Scientist: The target is a ferritin-like domain-containing protein from Bacillales.

Target sequence: MALVGELTAIRFYRRLMDMAPNAEHREQIEHAYKDEHKHYRMFAHLYFRLTGRRPDVQPMTVTFATYEEGLKKAFYDEVEAAELYRDTQLLTRSQTIRDIFYEAMTDEMEHAARFSFIYHQL

Starting minibinder: SEEKKERLLLIHKEMMKLLKQARRDARDVMERFREARKELRRVYSETGDEEKKEEPLEKIEEIQEEGREASRRFRESFEELYEMAEEVKEQ

Predicted complex (target, then binder):
């Protein structure tokens, strides 16, 4: 679940960066884009430690008509991801898993703030 | 409008300020959780008595509850700022 979401966000935010109207918007999206790569690596590493296997996942397609619509969707996707990671953190007693998911949760909320900021400029 | 842009920037700065506080609170909770687990392990290795394990387990649950409460408050404040930004955009 988390691996698919992170890989999906990587492709989604790449598309948003290509559509960005100026450098400020592109830079805000790029922060999120880089963090999603970090999260994917963290979750892939965790997956390997727990299963002994490398992940074999495919991204989902994100559909939107306009840049503005895409930003709003990105905001909500980040809030939902943060909720998922918070719920995951609250269900475990493993210190390592709690640290990983809490870090990811706060990063997703930062991304939501960045998407909100540039969305409301439009 | 320049006024609109300034209000949005202020709201964004407040969001980032909340996030910095939440990250600081999270590090505190995680460190206290780590220390509580270390104490539980010490008690566990010194005795097999389940009754003596209750105090460190209760401490761990208190720390988890504090973390949950802090996260809820952060989320509520963050969503309030988002709603303020929505109002600014609609003006």

Colleague: All the structures and binding outcomes here are computed predictions, not assay results.

Scientist: How does the first step, Arg41Asp with Tyr82Phe in the binder, look for binding?

Colleague: Very promising: predicted binding improves greatly, and this becomes the running best. Arg41 has no steady contact, while Asp41 grazes target Arg93. Phe82 keeps tyrosine's contacts with target Phe75, Ser116 and His120, adds Lys72, Tyr76 and Tyr119, and makes a backbone hydrogen bond to His120. Losing the hydroxyl may let the ring settle among these aromatics, though neither substitution is tested alone.

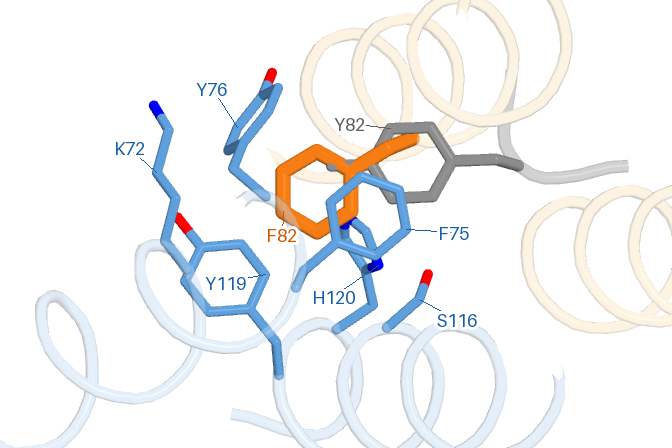
Tyr82Phe, old side chain gray and new orange, with target Lys72, Phe75, Tyr76, Ser116, Tyr119 and His120 in blue. Throughout, dashed lines are the polar contacts of just the one model drawn; the text goes by what most predictions agree on, which may be fewer bonds.

Scientist: After His12Phe and Arg34Leu, does binding go down?

Colleague: Yes, it is predicted to fall. On the binder's first helix, Phe12 meets the same target residues as histidine, Ala113 and Phe117, while position 34 trades target Gln95 for Arg98. These contacts don't explain the drop.

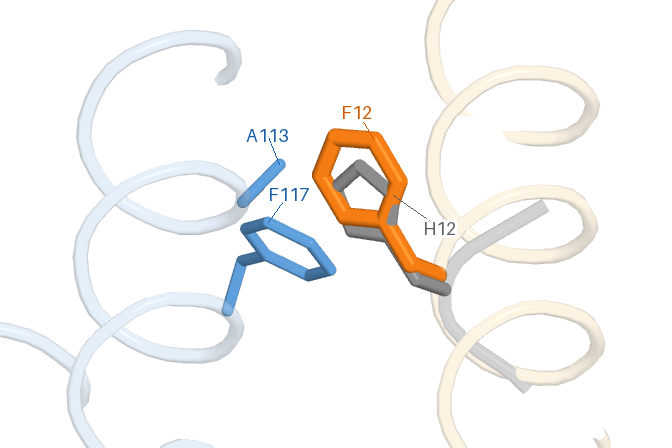
His12Phe beside target Ala113 and Phe117.

Scientist: Are Ala26Tyr, Ser71Asp and Lys89Val tolerated without loss of affinity?

Colleague: No, predicted affinity falls sharply, and the binder has no reliable placement. In the running best, Ala26 sits against target Arg86 and Tyr102, where a ring may not fit. Ser71 hydrogen-bonds to target Asp87, which could repel an aspartate, and valine cannot replace Lys89's hydrogen bond to the target's Tyr119 backbone.

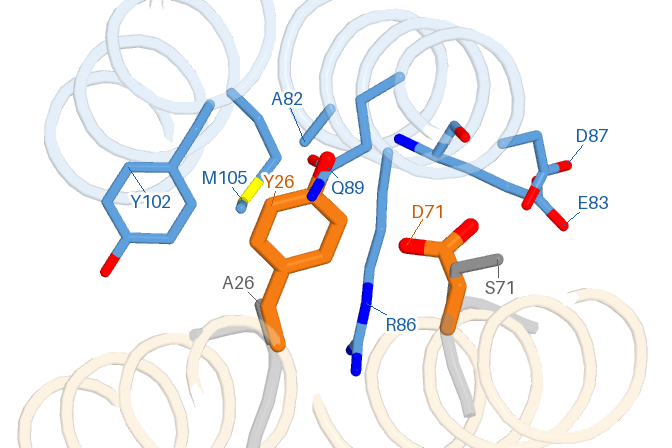
Ala26Tyr and Ser71Asp laid onto the earlier pose, with target Glu83, Arg86, Asp87 and Tyr102.

Scientist: In which direction do Arg37Glu, Ala85Trp and Lys89Tyr push binding?

Colleague: Steeply downward in the prediction, with the docking uncertain. Glu37 would remove a like-charge pairing with target Arg93, which seems helpful on paper. But tryptophan may crowd target His120, where Ala85 rests, and the lysine at 89 is again gone.

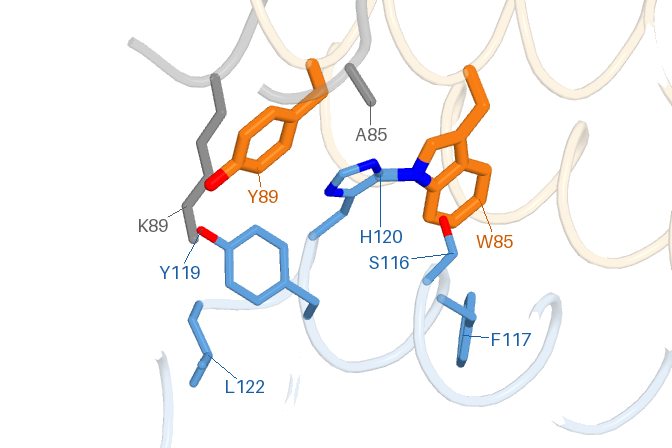
Lys89Tyr and Ala85Trp near target Tyr119, His120 and Leu122.

Scientist: How do Arg23Tyr, Val29Met and Ile63Leu look?

Colleague: Very poor; predicted binding deteriorates badly. Position 23 stays against target Thr106 but swaps a backbone hydrogen bond with Tyr102 for a bond to Thr106's backbone. Met29, like valine, only brushes target Arg86 and Leu90, and Leu63 loses a faint contact with Leu90. Binder Met30 also leaves target Arg98, but such small changes hardly explain so large a loss.

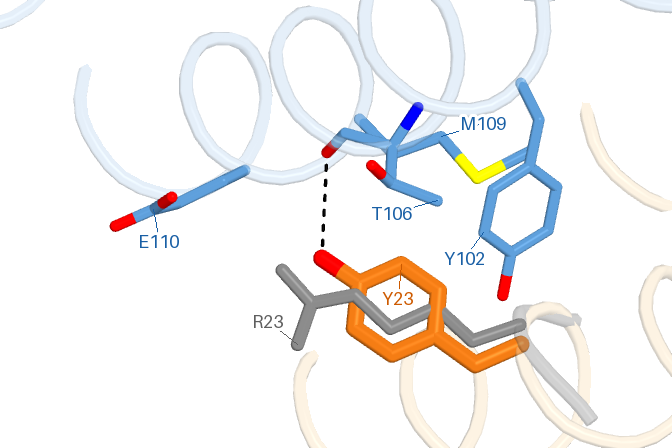
Arg23Tyr with target Tyr102 and Thr106.

Scientist: Does binding drop after Gly67Phe, Phe74Trp and Lys89Leu?

Colleague: Yes, heavily, according to the prediction, and no dependable complex emerges. Gly67 lies close to target Arg86, Asp87 and Leu90, perhaps leaving no room for a ring. Trp74 adds bulk where phenylalanine meets target Met109, and Leu89 lacks lysine's hydrogen-bonding tip. Any of these could contribute.

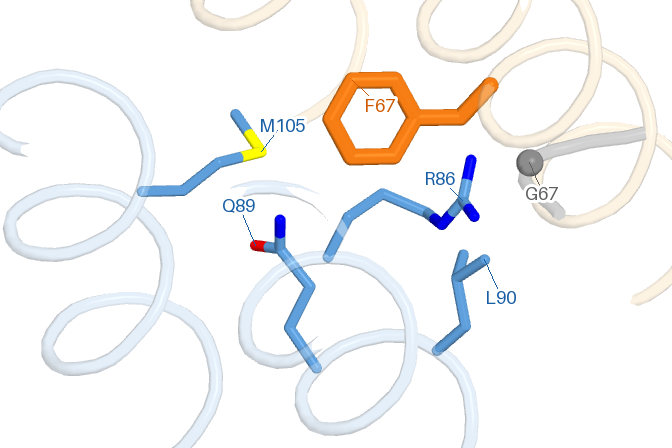
Gly67Phe near target Arg86, Gln89 and Leu90.

Scientist: Can the binder take Met30Lys, Phe33Trp and Glu79Val without losing affinity?

Colleague: No, much of the predicted affinity is lost. Lys30 gains a salt bridge with target Asp99 but gives up methionine's contacts with Arg98 and Tyr102. Trp33 shifts from target Leu90 toward Arg93, and Val79 only skims target Tyr76 and Val79, which glutamate rests against. An exposed salt bridge may be poor compensation for lost packing.

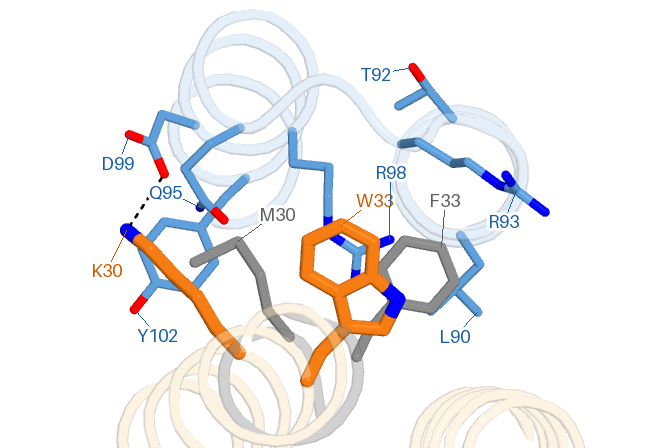
Met30Lys and Phe33Trp with target Leu90, Arg93, Arg98, Asp99 and Tyr102.

Scientist: Which way do Arg75Lys, Glu86Thr and Lys89Arg move binding?

Colleague: Upward in the prediction, and all three enter the running best. On the binder's second helix, Lys75 forms salt bridges with target Glu80 and Glu83, where arginine bridges only Glu83. Thr86 gives up glutamate's links to target Lys72 and Tyr119 but adds a hydrogen bond to His120. Arg89 keeps the bond to the target's Tyr119 backbone and pairs with Glu68. Better charge matching plausibly contributes.

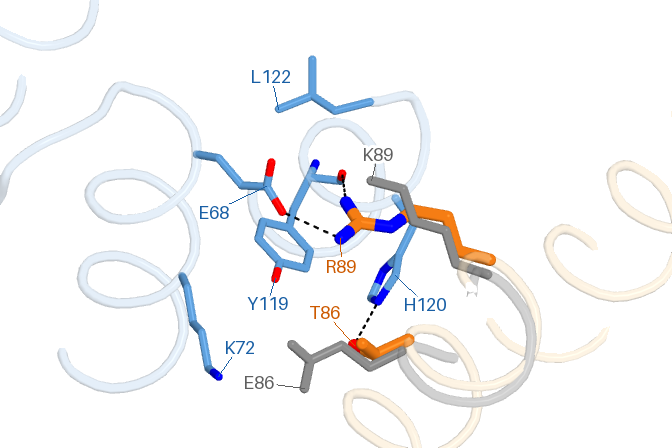
Lys89Arg and Glu86Thr with target Glu68, Lys72, Tyr119 and His120.

Scientist: What is the outlook for Arg68Tyr with Glu79Ile?

Colleague: Poor; predicted binding weakens. Tyr68 lies against target Asp87 and Leu90, where arginine only grazes Asp87. Ile79 keeps target Tyr76, adds Val79 and removes a negative charge near Glu80. These changes look favorable, so the contacts leave the loss unexplained.

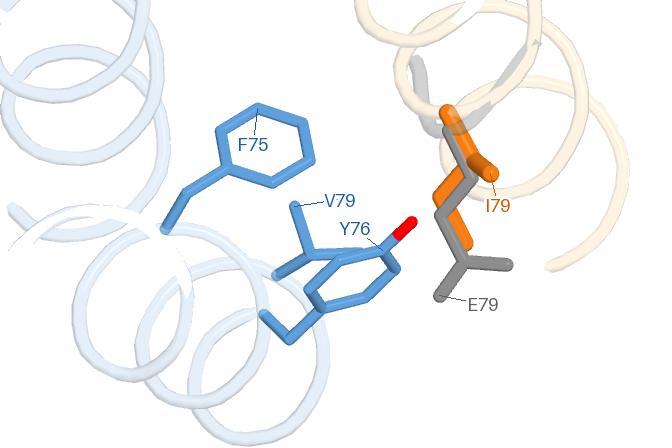
Glu79Ile with target Phe75, Tyr76 and Val79.

Scientist: After Leu19Ala, Arg34Asn and Ala85Ser, is binding lower?

Colleague: No, it is predicted to stay about level, so the running best stands. Ala19 loses most of leucine's contact with target Met109 and Glu110. Asn34 keeps target Gln95 and adds a hydrogen bond to Arg98, while Ser85 stays against His120. Gains and losses may cancel.

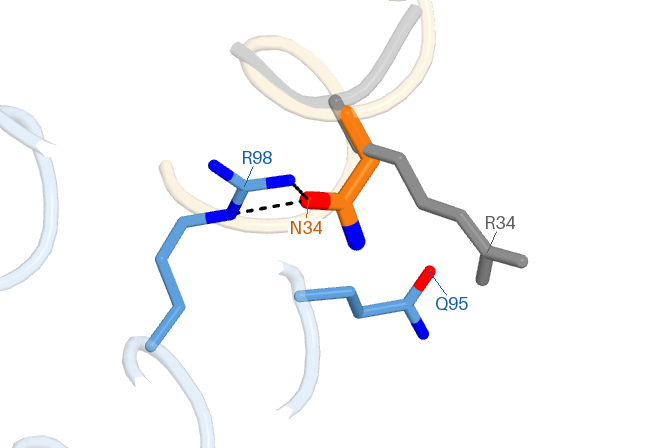
Arg34Asn with target Gln95 and Arg98.

Scientist: Is affinity preserved with Asp25Arg, Phe74Arg and Lys75Tyr?

Colleague: No, the predicted loss is large. Arg25 loses aspartate's light touch on target Arg86, and Arg74 loses phenylalanine's contact with Met109. Tyr75 reaches target Ala82, Arg86 and Met109 but forfeits the salt bridges to Glu80 and Glu83. That suggests the charge and the ring are on the wrong positions.

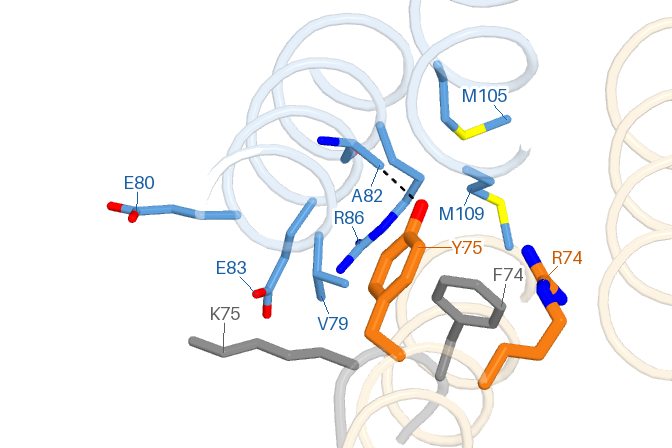
Lys75Tyr and Phe74Arg with target Glu80, Ala82, Glu83, Arg86 and Met109.

Scientist: Where do His12Gln, Arg23His and Glu83Val take binding?

Colleague: Downward, as modelled. Gln12 keeps target Phe117 but loses Ser116, and His23 keeps Thr106 but loses the backbone hydrogen bond with Tyr102. Binder Val83 cannot make glutamate's hydrogen bond to target Tyr76. Several small losses probably add up.

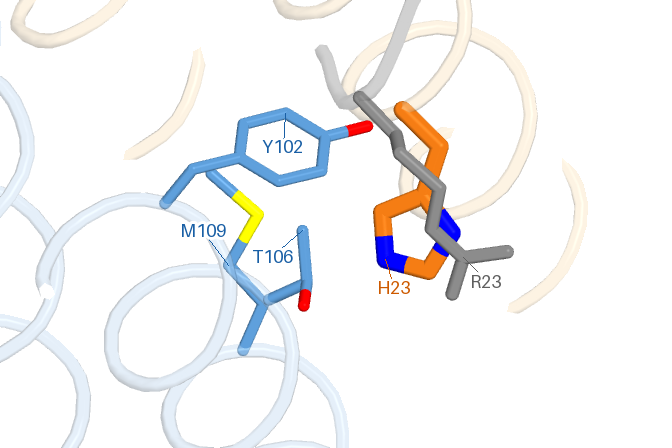
Arg23His with target Tyr102, Thr106 and Met109.

Scientist: How does a step with Asp41Gln, Lys75Val and Thr86Gly look?

Colleague: Very poor, with predicted binding far weaker. In the running best, Asp41 forms a salt bridge with target Arg93, which Gln41 loses. Val75 touches target Glu83 but cannot pair with either glutamate. Gly86 keeps only the backbone hydrogen bond to target His120, and glycine may also loosen the helix.

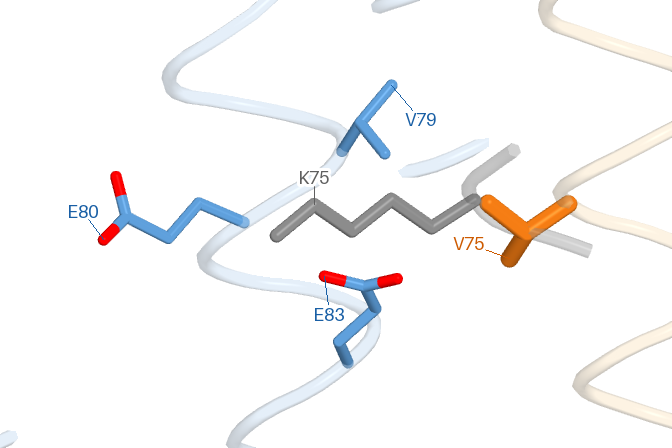
Lys75Val with target Val79, Glu80 and Glu83.

Scientist: Does binding decline with Met30Ala, Arg34Leu and Lys75Leu?

Colleague: Yes, the prediction shows a steep decline. Ala30 loses target Tyr102 and scarcely reaches Arg98, while Leu34 retains little contact with Gln95. Leu75 meets target Glu83 and Met109 without salt bridges. Uncharged residues at 75 keep accompanying large losses, which suggests this acidic patch prefers a positive partner.

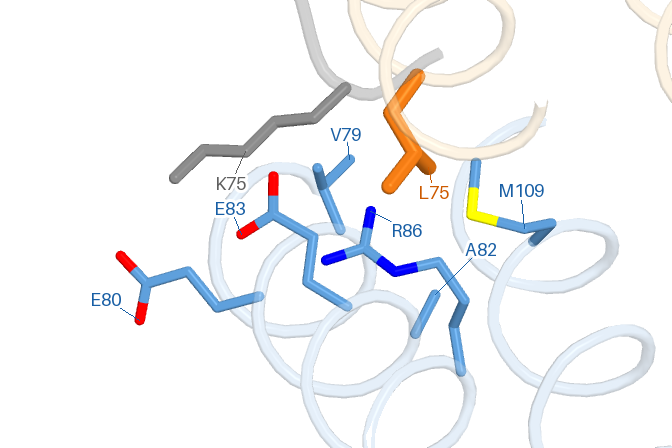
Lys75Leu with target Glu80, Glu83 and Met109.

Scientist: Are Phe33Trp, Phe82Ile and Glu83Lys tolerated?

Colleague: No, computed affinity drops sharply, and the binder's position becomes uncertain. Branched isoleucine probably cannot fill Phe82's site among target Phe75, Tyr76, Tyr119 and His120. The step also replaces Phe33, which rests on target Leu90 and Arg98, and binder Glu83, which bonds to target Tyr76, so the cause isn't isolated.

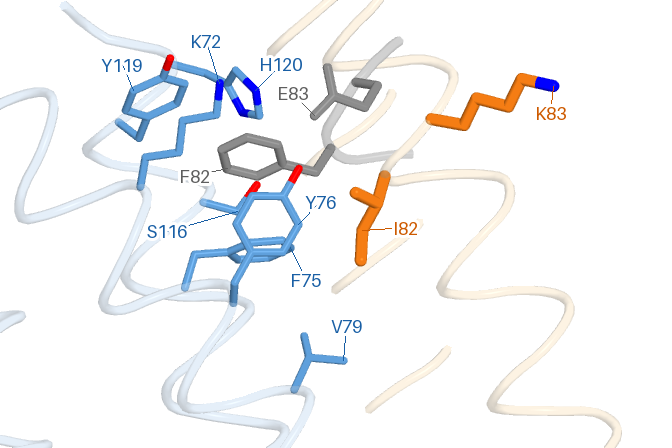
Phe82Ile and Glu83Lys with target Phe75, Tyr76, Tyr119 and His120.

Scientist: In which direction do Phe78Leu and Phe82Met push binding?

Colleague: Far downward in the prediction, with no trustworthy arrangement of the pair. Phe78 normally covers target Phe75, Val79, Ala112 and Ala113, next to Phe82's site. Both replacements are hydrophobic, so the size and flat shape of the rings probably matter.

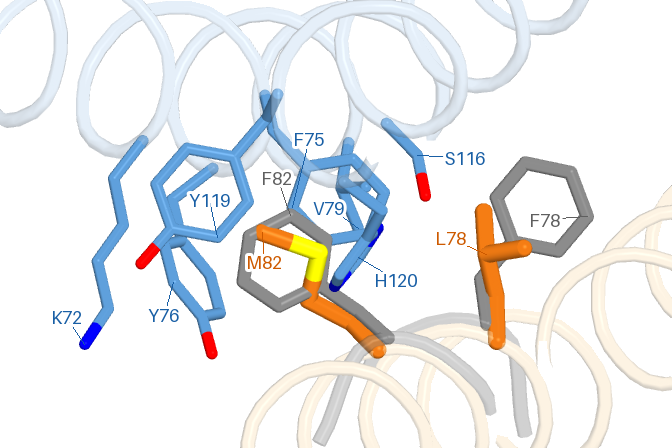
Phe82Met and Phe78Leu with target Phe75, Tyr76, Val79 and His120.

Scientist: How do Arg27Trp and Phe82Asp look for binding?

Colleague: Very poor; predicted binding falls a long way, and the docking is unresolved. Asp82 would put a small, charged group into a largely aromatic site, a likely penalty. Trp27 also alters the residue lying against target Tyr102, with unknown effect.

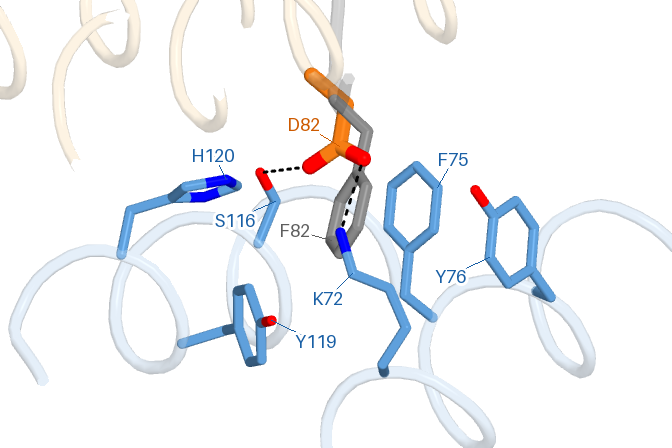
Phe82Asp with target Lys72, Phe75, Tyr76, Tyr119 and His120.

Scientist: After Phe74Trp and Arg89Lys, does binding go down?

Colleague: Yes, it is predicted to weaken. Trp74 keeps target Met109 and adds Val79 and Ala82, but binder Met15 and Ala26 lose contacts, perhaps because the larger ring displaces their helix. Lys89 keeps its bond to the target's Tyr119 backbone but lacks the Glu68 salt bridge here, although lysine makes it in the starting design.

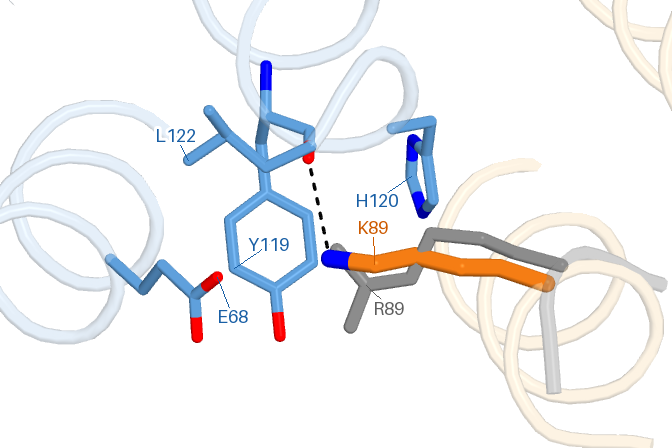
Arg89Lys with target Glu68, Tyr119, His120 and Leu122.

Scientist: Are Leu9Met and Asp41Asn tolerated without loss of affinity?

Colleague: Yes, predicted affinity is about unchanged, and the running best stays. Met9 meets target Phe117 more fully than leucine does, while Asn41 loses the salt bridge to Arg93. Either that bridge matters little or other gains offset it.

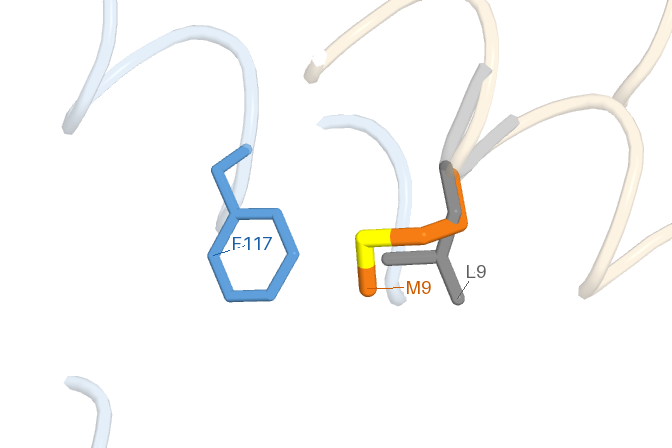
Leu9Met beside target Phe117.

Scientist: Which design comes out best overall?

Colleague: The one carrying Arg41Asp, Arg75Lys, Tyr82Phe, Glu86Thr and Lys89Arg. It is predicted to bind far better than the start, with a confidently modelled interface.

Final sequence: SEEKKERLLLIHKEMMKLLKQARRDARDVMERFREARKELDRVYSETGDEEKKEEPLEKIEEIQEEGREASRRFKESFEELFEMATEVREQ

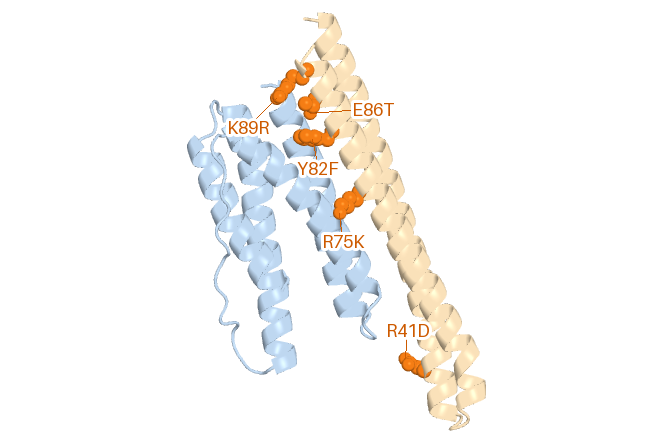
The final complex, target pale blue and binder pale orange, with side chains that differ from the start as orange spheres.

Scientist: So what does this target want from a binder?

Colleague: The substitutions come in groups, so single positions are inferences. The predictions favor phenylalanines at binder positions 78 and 82, covering the surface around target Phe75, Tyr76, Ala113 and His120. Around them, they favor lysine at 75 for target Glu80 and Glu83, threonine at 86 for His120, and arginine at 89 for Glu68 and the Tyr119 backbone. Binder Phe74 suits target Met109, while Met30 and Phe33 cover the region around target Leu90, Arg98 and Tyr102. Binder positions 9, 19 and 41 appear more forgiving.

The predictions disfavor non-aromatic residues at 82, uncharged ones at 75 or 89, and large rings replacing the binder's small Ala26, Gly67 or Ala85. Extra hydrophobic contact is no guarantee of better predicted binding, especially when it costs a charge pair or hydrogen bond.